The target is a fimbria/pilus periplasmic chaperone from Enterobacterales, and the starting design is a 94-residue minibinder.

Target sequence: MIPLSLIRTFAKVTCIAAAAVAWSSHASVIVNGTRVIYNGNEKEVSVRLTNTGTLPVLVQSWIDEGDMNARPDRIRTPFTLTPPINRINADKSQTLRISYTGSPALPQDKESVYWLNLLEVPASKKDEKLNKLQVAFRTRIKLFYRPAALTDKAKVTEAAEKIKWTFSGGKLIASNSSPYFISLVSVSLKNAGKNGSIEGEMVPPMGSYTFNLPASVRAGTGSLLTYEYVNDWGALRKVEYTL

Starting design: EEKLEYELYFKKLKLKNEEGNDDAQTFLAIRVILNGVTKKQKKKVEKYIDELIKDLEKEQKKSKKKGKKFKLDIKELTAIAQKEVEKILEEEEE

Computed backbone of the complex, before any changes:
């Protein structure tokens, strides 16, 4: 049985989504860059936040280790982030600083991944209700800790372009023998005149990722595979591979 | 019945952006702070929020199928959701 309150909620949500053409659903705060590379030979990295909206916002910032539902006050990472809260007026920028603490120590033979979170909250006023609901935009971007021995940019690029692909049992496997995370955005296949694509996934260092191909996407020996990956600067690069 | 104070934080709806790069992802975050509520009230609020997110996901998928940009009125959504949470809390007090 569906409660009446759920029926009303469903109808209202549909109308709001359908009618909200004039109002933007994009975050006001943008990051200068789409990923953060923390080079292990540096004492900190800076991240610039810009409020492109028309109103001041508070930005709560924190780093998580992969569970996007974890409460910010309960997360422990080997980084400090300052300041954790910024008020940013319209058309102004602020700088976050992130430093590696070494507690816990991260592996030095491969990259580690974390996520920088930016939650923009309207600059608060005072409807001091005891029971509050806030709807806000949250941006998550990847933060890579890159050990000092692994900072050669040419090797990073080389690694991304040397993914090995195999097809077996209806599964497509991307293998990454490098110490870097490789962020795949898309994988396209052309086989016997038929084209198909799937969303990419991040392939861990010294590891692999297995894609389950939908029935509409065919692969086999001799198929032309094209993948797109994101480089250190956030740019998309295409690579061709023949299965 | 036991009264609880706690914070709920839901980050379930991924918003597609127009720039095309998936490396930075934006989500709709719903944060709920409840004071003096029972476990039953908490569960009903959580269920409502989960269903709200599911409905928004459905509308986002519809927009994608039509090749249209998914847009939300955040202020109106907040107002509607706030009233609904308040109704849930009042109903269970009785």

The binder lays its second strand alongside target residues K132 to R140, pairing backbone to backbone. Its two helices lie against the target's N-terminal segment and hydrophobic strand residues, while binder D23 forms salt bridges with target R35 and K142.

All structures and effects here are computed predictions, not measurements. Each candidate is compared with the parent, the best design so far.

## Candidate 1

Problem: What happens with E to Q at position 7, L to I at 15 and E to L at 59?

Solution: The ranking is essentially unchanged, so the parent stays. Binder I15 rests against target F137 as leucine did. In the first helix, L59 gives up its contact with target A17 and other packing loosens, apparently at little cost.

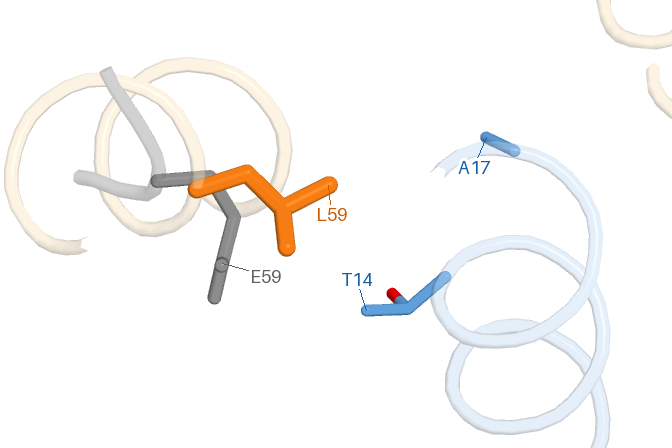
E to L at position 59 near target T14 and A17, with the old side chain gray, the new one orange and the target blue. In every panel, a dashed line is a polar contact in that particular model; a bond that most other predictions lack is treated as absent in the text.

## Candidate 2

Problem: How does the binder take A to P at position 24 and L to I at 72?

Solution: The modelled interface improves, and this becomes the parent. Binder P24 lies against target T34 and T139, where alanine met T34 and I141. Proline may stiffen the loop leading into the paired strand. I72 only grazes the target, but its contribution cannot be separated.

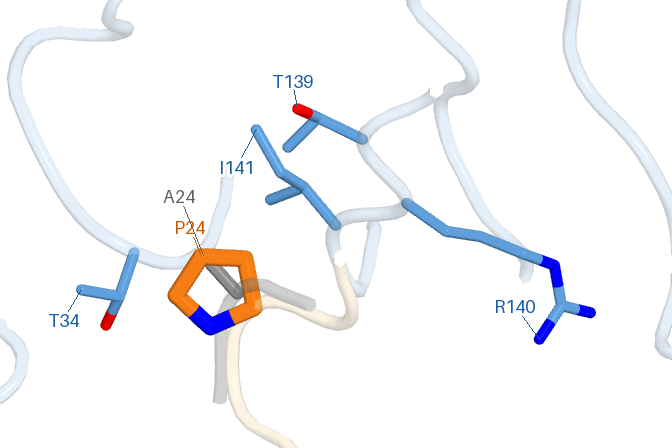
A to P at position 24, with target T34, T139, R140 and I141.

## Candidate 3

Problem: What follows from Q to E at position 25, F to L at 27 and L to Y at 28?

Solution: The candidate ranks far lower and is dropped. Binder E25 gains a salt bridge to target R140, but L27 loses the ring's packing against target M68 and R140, and Y28 no longer reaches target V135. The lost packing plausibly outweighs the new charge pair.

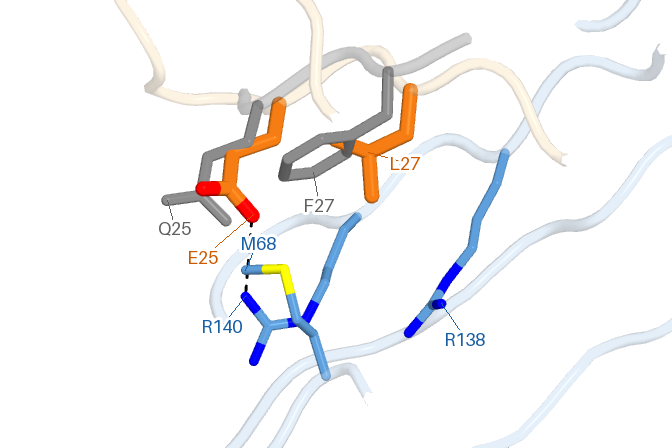
F to L at position 27 and Q to E at 25, with target M68, R138 and R140.

## Candidate 4

Problem: What about L to Y at both positions 15 and 34?

Solution: The pair is predicted to destabilize the complex greatly, and the parent stands. Binder Y15 keeps target F137 and adds contacts with S25 and H26, while Y34 still meets target N131. Binder L77 loses target V135, hinting that the bulkier rings disturb the fit.

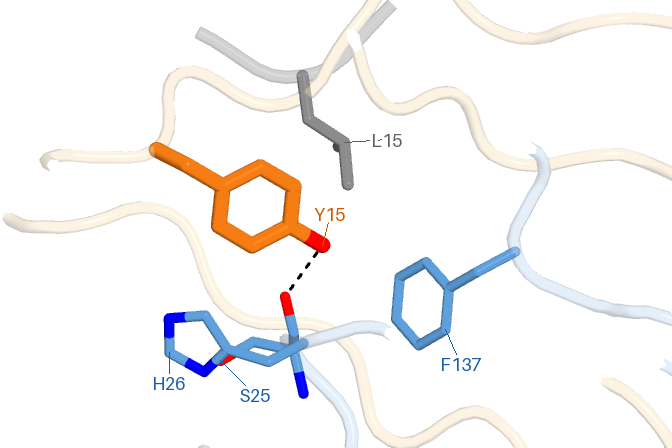
L to Y at position 15 with target S25, H26 and F137, the old binder overlaid on the new pose.

## Candidate 5

Problem: Do L to F at position 15, N to G at 21 and I to F at 33 change the ranking?

Solution: It holds about level, and the edits are left behind. Binder F15 keeps target F137, G21 lets go of target V185, and F33 adds packing on target Q134. A ring alone at position 15 therefore seems tolerable.

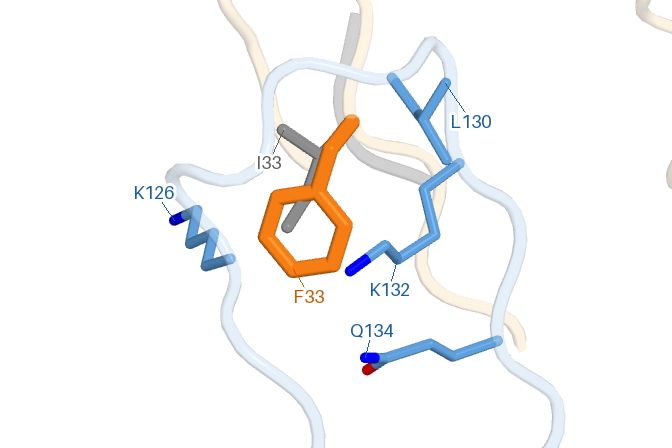
I to F at position 33, with target K126, L130, K132 and Q134.

## Candidate 6

Problem: What comes of Q to R at position 25 and N to D at 35?

Solution: The design ranks far lower and is discarded. No reliable pose emerges, so the new contacts are unknown. In the parent, binder Q25 hydrogen-bonds to target R140, which an arginine might repel. Binder N35 sits against target L130 and N131, and its replacement could also be responsible.

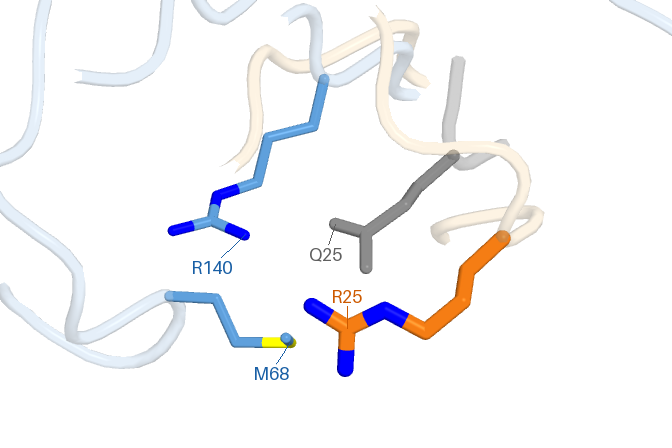
Q to R at position 25, overlaid on the parent's pose with target M68 and R140.

## Candidate 7

Problem: How do N to F at position 21, L to I at 34 and E to W at 76 fare?

Solution: The modelled interface deteriorates, so the parent remains. Binder W76 gains packing on target I16, and I34 retains target N131. However, F21 only brushes target V185, and binder L77 again loses target V135, which may matter more.

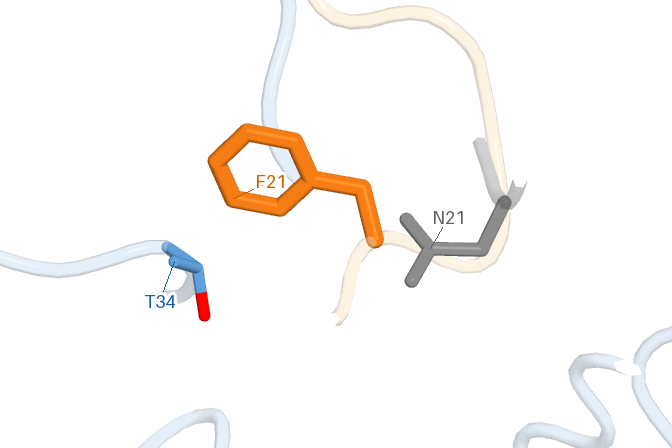
N to F at position 21 with target T34, the old binder overlaid on the new pose.

## Candidate 8

Problem: What is the effect of D to L at positions 23 and 55, plus E to Y at 86?

Solution: These edits are predicted to destabilize the complex and are not kept. Binder L55 spreads across target T9, F10 and V13. But L23 forfeits the salt bridges to target R35 and K142, and Y86 the one to target K129. Extra packing seems a poor trade for these charge pairs.

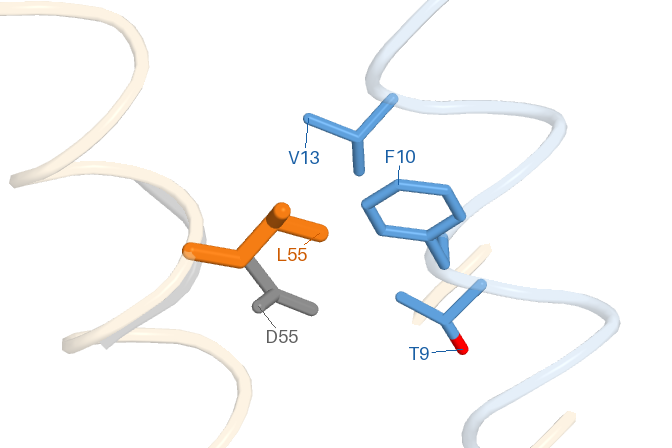
D to L at position 55, with target T9, F10 and V13.

## Candidate 9

Problem: Where do E to Y at position 51, D to A at 55 and Q to M at 82 leave the design?

Solution: It ranks about the same, and the parent is retained. Binder Y51 picks up target F10 while A55 releases target V13. M82 replaces hydrogen bonds to the backbone of target N131 and L133 with packing on those residues. Gains and losses may cancel.

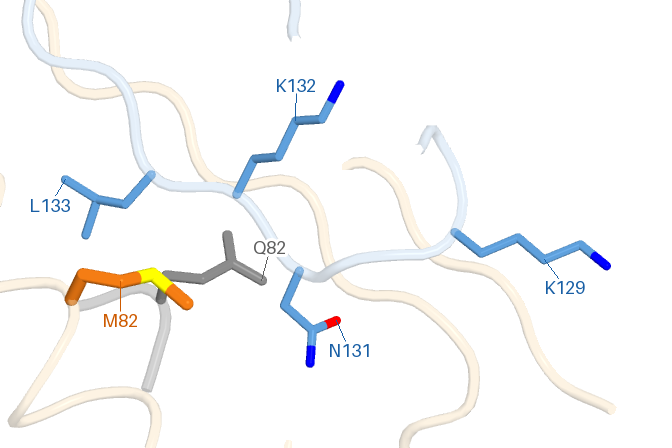
Q to M at position 82, with target K129, N131, K132 and L133.

## Candidate 10

Problem: What do E to D at position 19, F to Y at 27 and A to E at 29 do?

Solution: Together they are predicted to stabilize the complex, giving a new parent. Binder E29 keeps its backbone pairing and adds a salt bridge to target R138. Y27 preserves aromatic packing on target M68 and R140, while D19 just skims target V185. The salt bridge is a plausible cause, though no candidate isolates it.

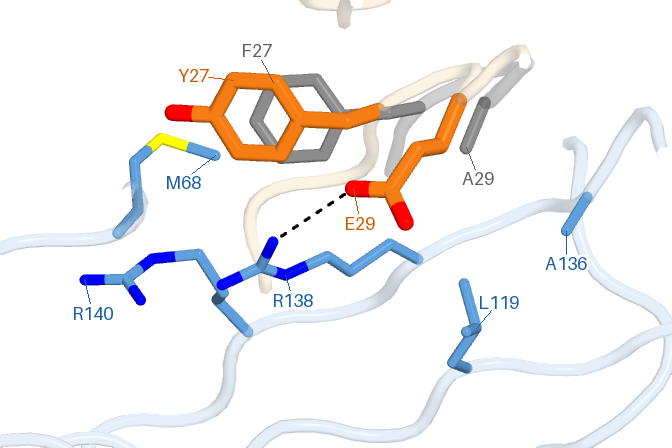
F to Y at position 27 and A to E at 29, with target M68, L119, A136, R138 and R140.

## Candidate 11

Problem: How about K to Y at position 16, I to R at 33 and L to M at 34?

Solution: The modelled interface is about as good, and the parent stays. Binder Y16 loses the salt bridge to target E199, suggesting it is dispensable, and M34 loosens against target N131. R33 keeps the backbone bond to target K132, which needs no particular side chain.

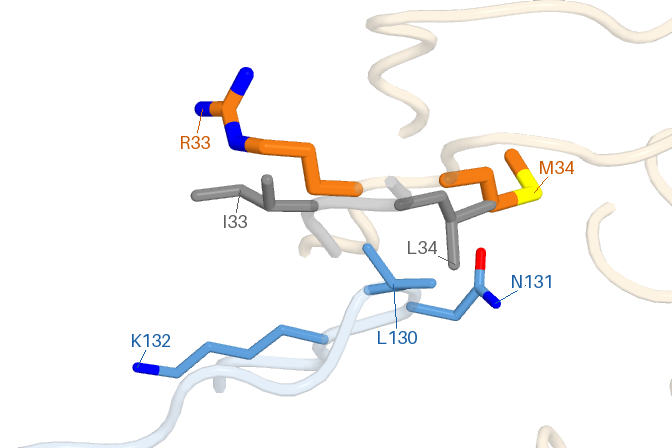
I to R at position 33 and L to M at 34, with target L130, N131 and K132.

## Candidate 12

Problem: What results from I to V at position 33, E to L at 59 and E to R at 76?

Solution: The ranking hardly moves, and nothing is carried forward. Binder V33 still pairs with target K132, L59 keeps target A17 but loses T14, and R76 shifts from target I16 to A19. Helix contacts rearrange here with little apparent consequence.

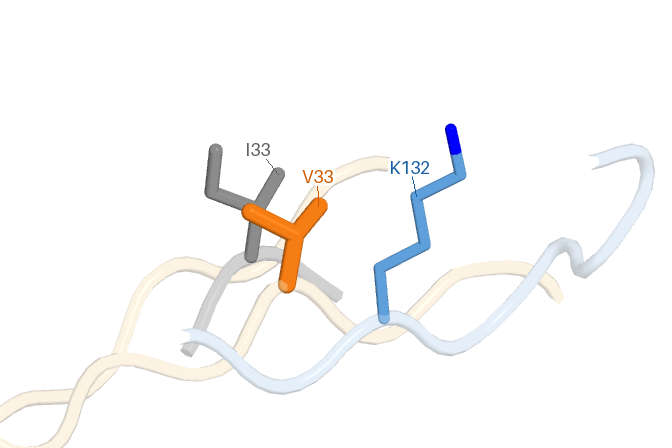
I to V at position 33, beside target K132.

## Candidate 13

Problem: How does the complex respond to I to T at position 33, D to N at 73 and I to R at 74?

Solution: The candidate ranks higher and becomes the parent. Binder R74 retains isoleucine's contacts with target V135 and F137, reaches P122 and forms a salt bridge with E120. Arginine's long hydrocarbon stem and charged tip seem to suit this mixed surface. N73 settles against target W23 and T33 keeps its backbone pairing, so the credit may be shared.

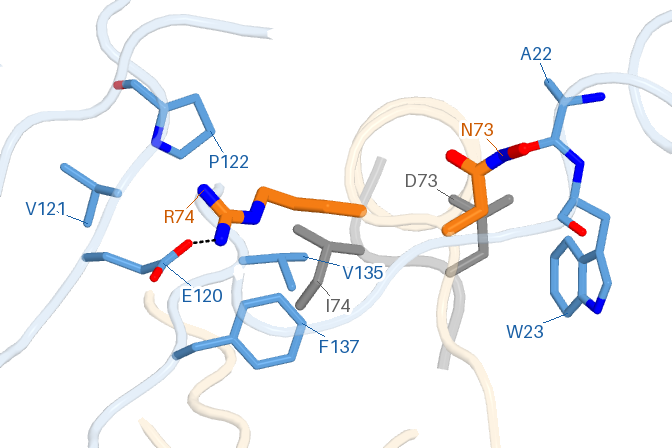
I to R at position 74 and D to N at 73, with target W23, E120, P122, V135 and F137.

## Candidate 14

Problem: What happens with L to S at position 15, L to V at 28 and K to R at 71?

Solution: The modelled interface deteriorates sharply, and the edits are rejected. Binder S15 loses target F137, and V28 loses target V135, while R71 remains peripheral. The smaller side chains probably leave this hydrophobic patch underfilled.

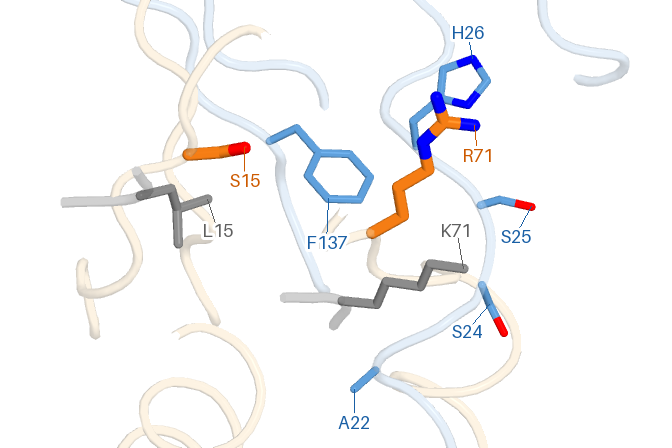
K to R at position 71 and L to S at 15, with target S24, S25, H26 and F137.

## Candidate 15

Problem: What follows from Y to N at position 27, E to R at 29 and N to D at 35?

Solution: The design ranks far lower, without a trustworthy pose, so the parent stands. Binder N27 removes the ring that lay on target M68 and R140, and R29 would put a positive charge beside target R138. D35 also appeared in candidate 6, which likewise lacked a reliable pose, so any of the three could contribute.

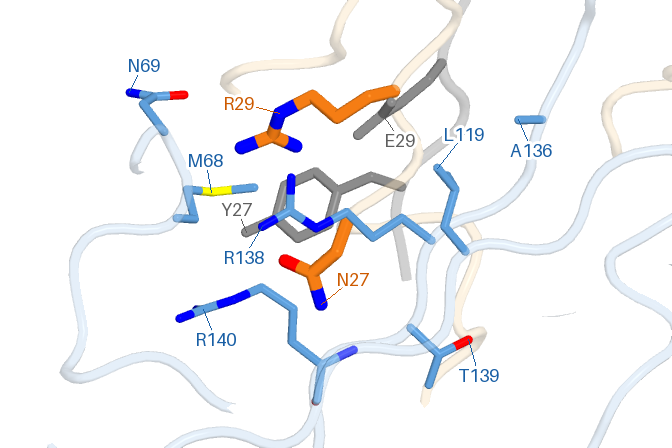
E to R at position 29 and Y to N at 27, overlaid on the parent's pose with target M68, R138 and R140.

## What the target wants

The best design is candidate 13, which also carries the edits from candidates 2 and 10. It ranks far higher than the start, with a confidently predicted interface.

Final design: EEKLEYELYFKKLKLKNEDGNDDPQTYLEIRVTLNGVTKKQKKKVEKYIDELIKDLEKEQKKSKKKGKKFKINRKELTAIAQKEVEKILEEEEE

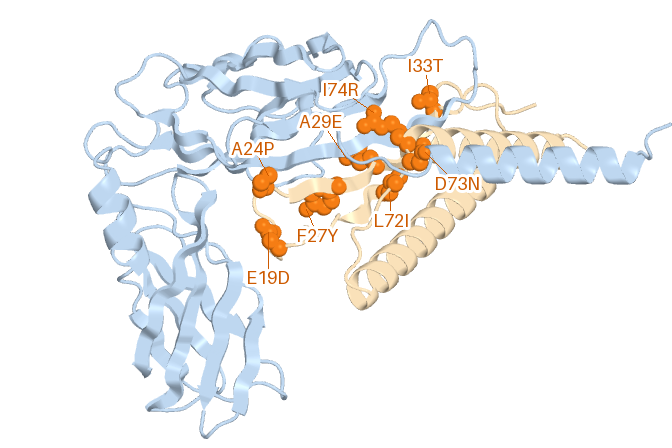
The final complex, target pale blue and binder pale orange, with side chains changed from the start as orange spheres.

The predictions favor a binder strand paired with target K132 to R140, with proline at position 24 leading into it. They favor an aromatic ring at binder position 27 against target M68 and R140, and hydrophobic cover for target V135 and F137 from binder L28, L77 and a leucine, isoleucine or phenylalanine at 15. Around that core, they favor complementary charges: binder D23 for target R35 and K142, E29 for target R138, and R74 for target E120. Binder position 33 accepts varied side chains, and the first helix tolerates some lost contacts.

Since edits came in groups, the cautions are inferences. The predictions argue against shrinking binder positions 15, 27 or 28, tyrosine at 15, 28 or 34, and trading the salt bridges of D23 and E86 for packing. They also disfavor replacing Q25, putting arginine at 29 and placing aspartate at 35.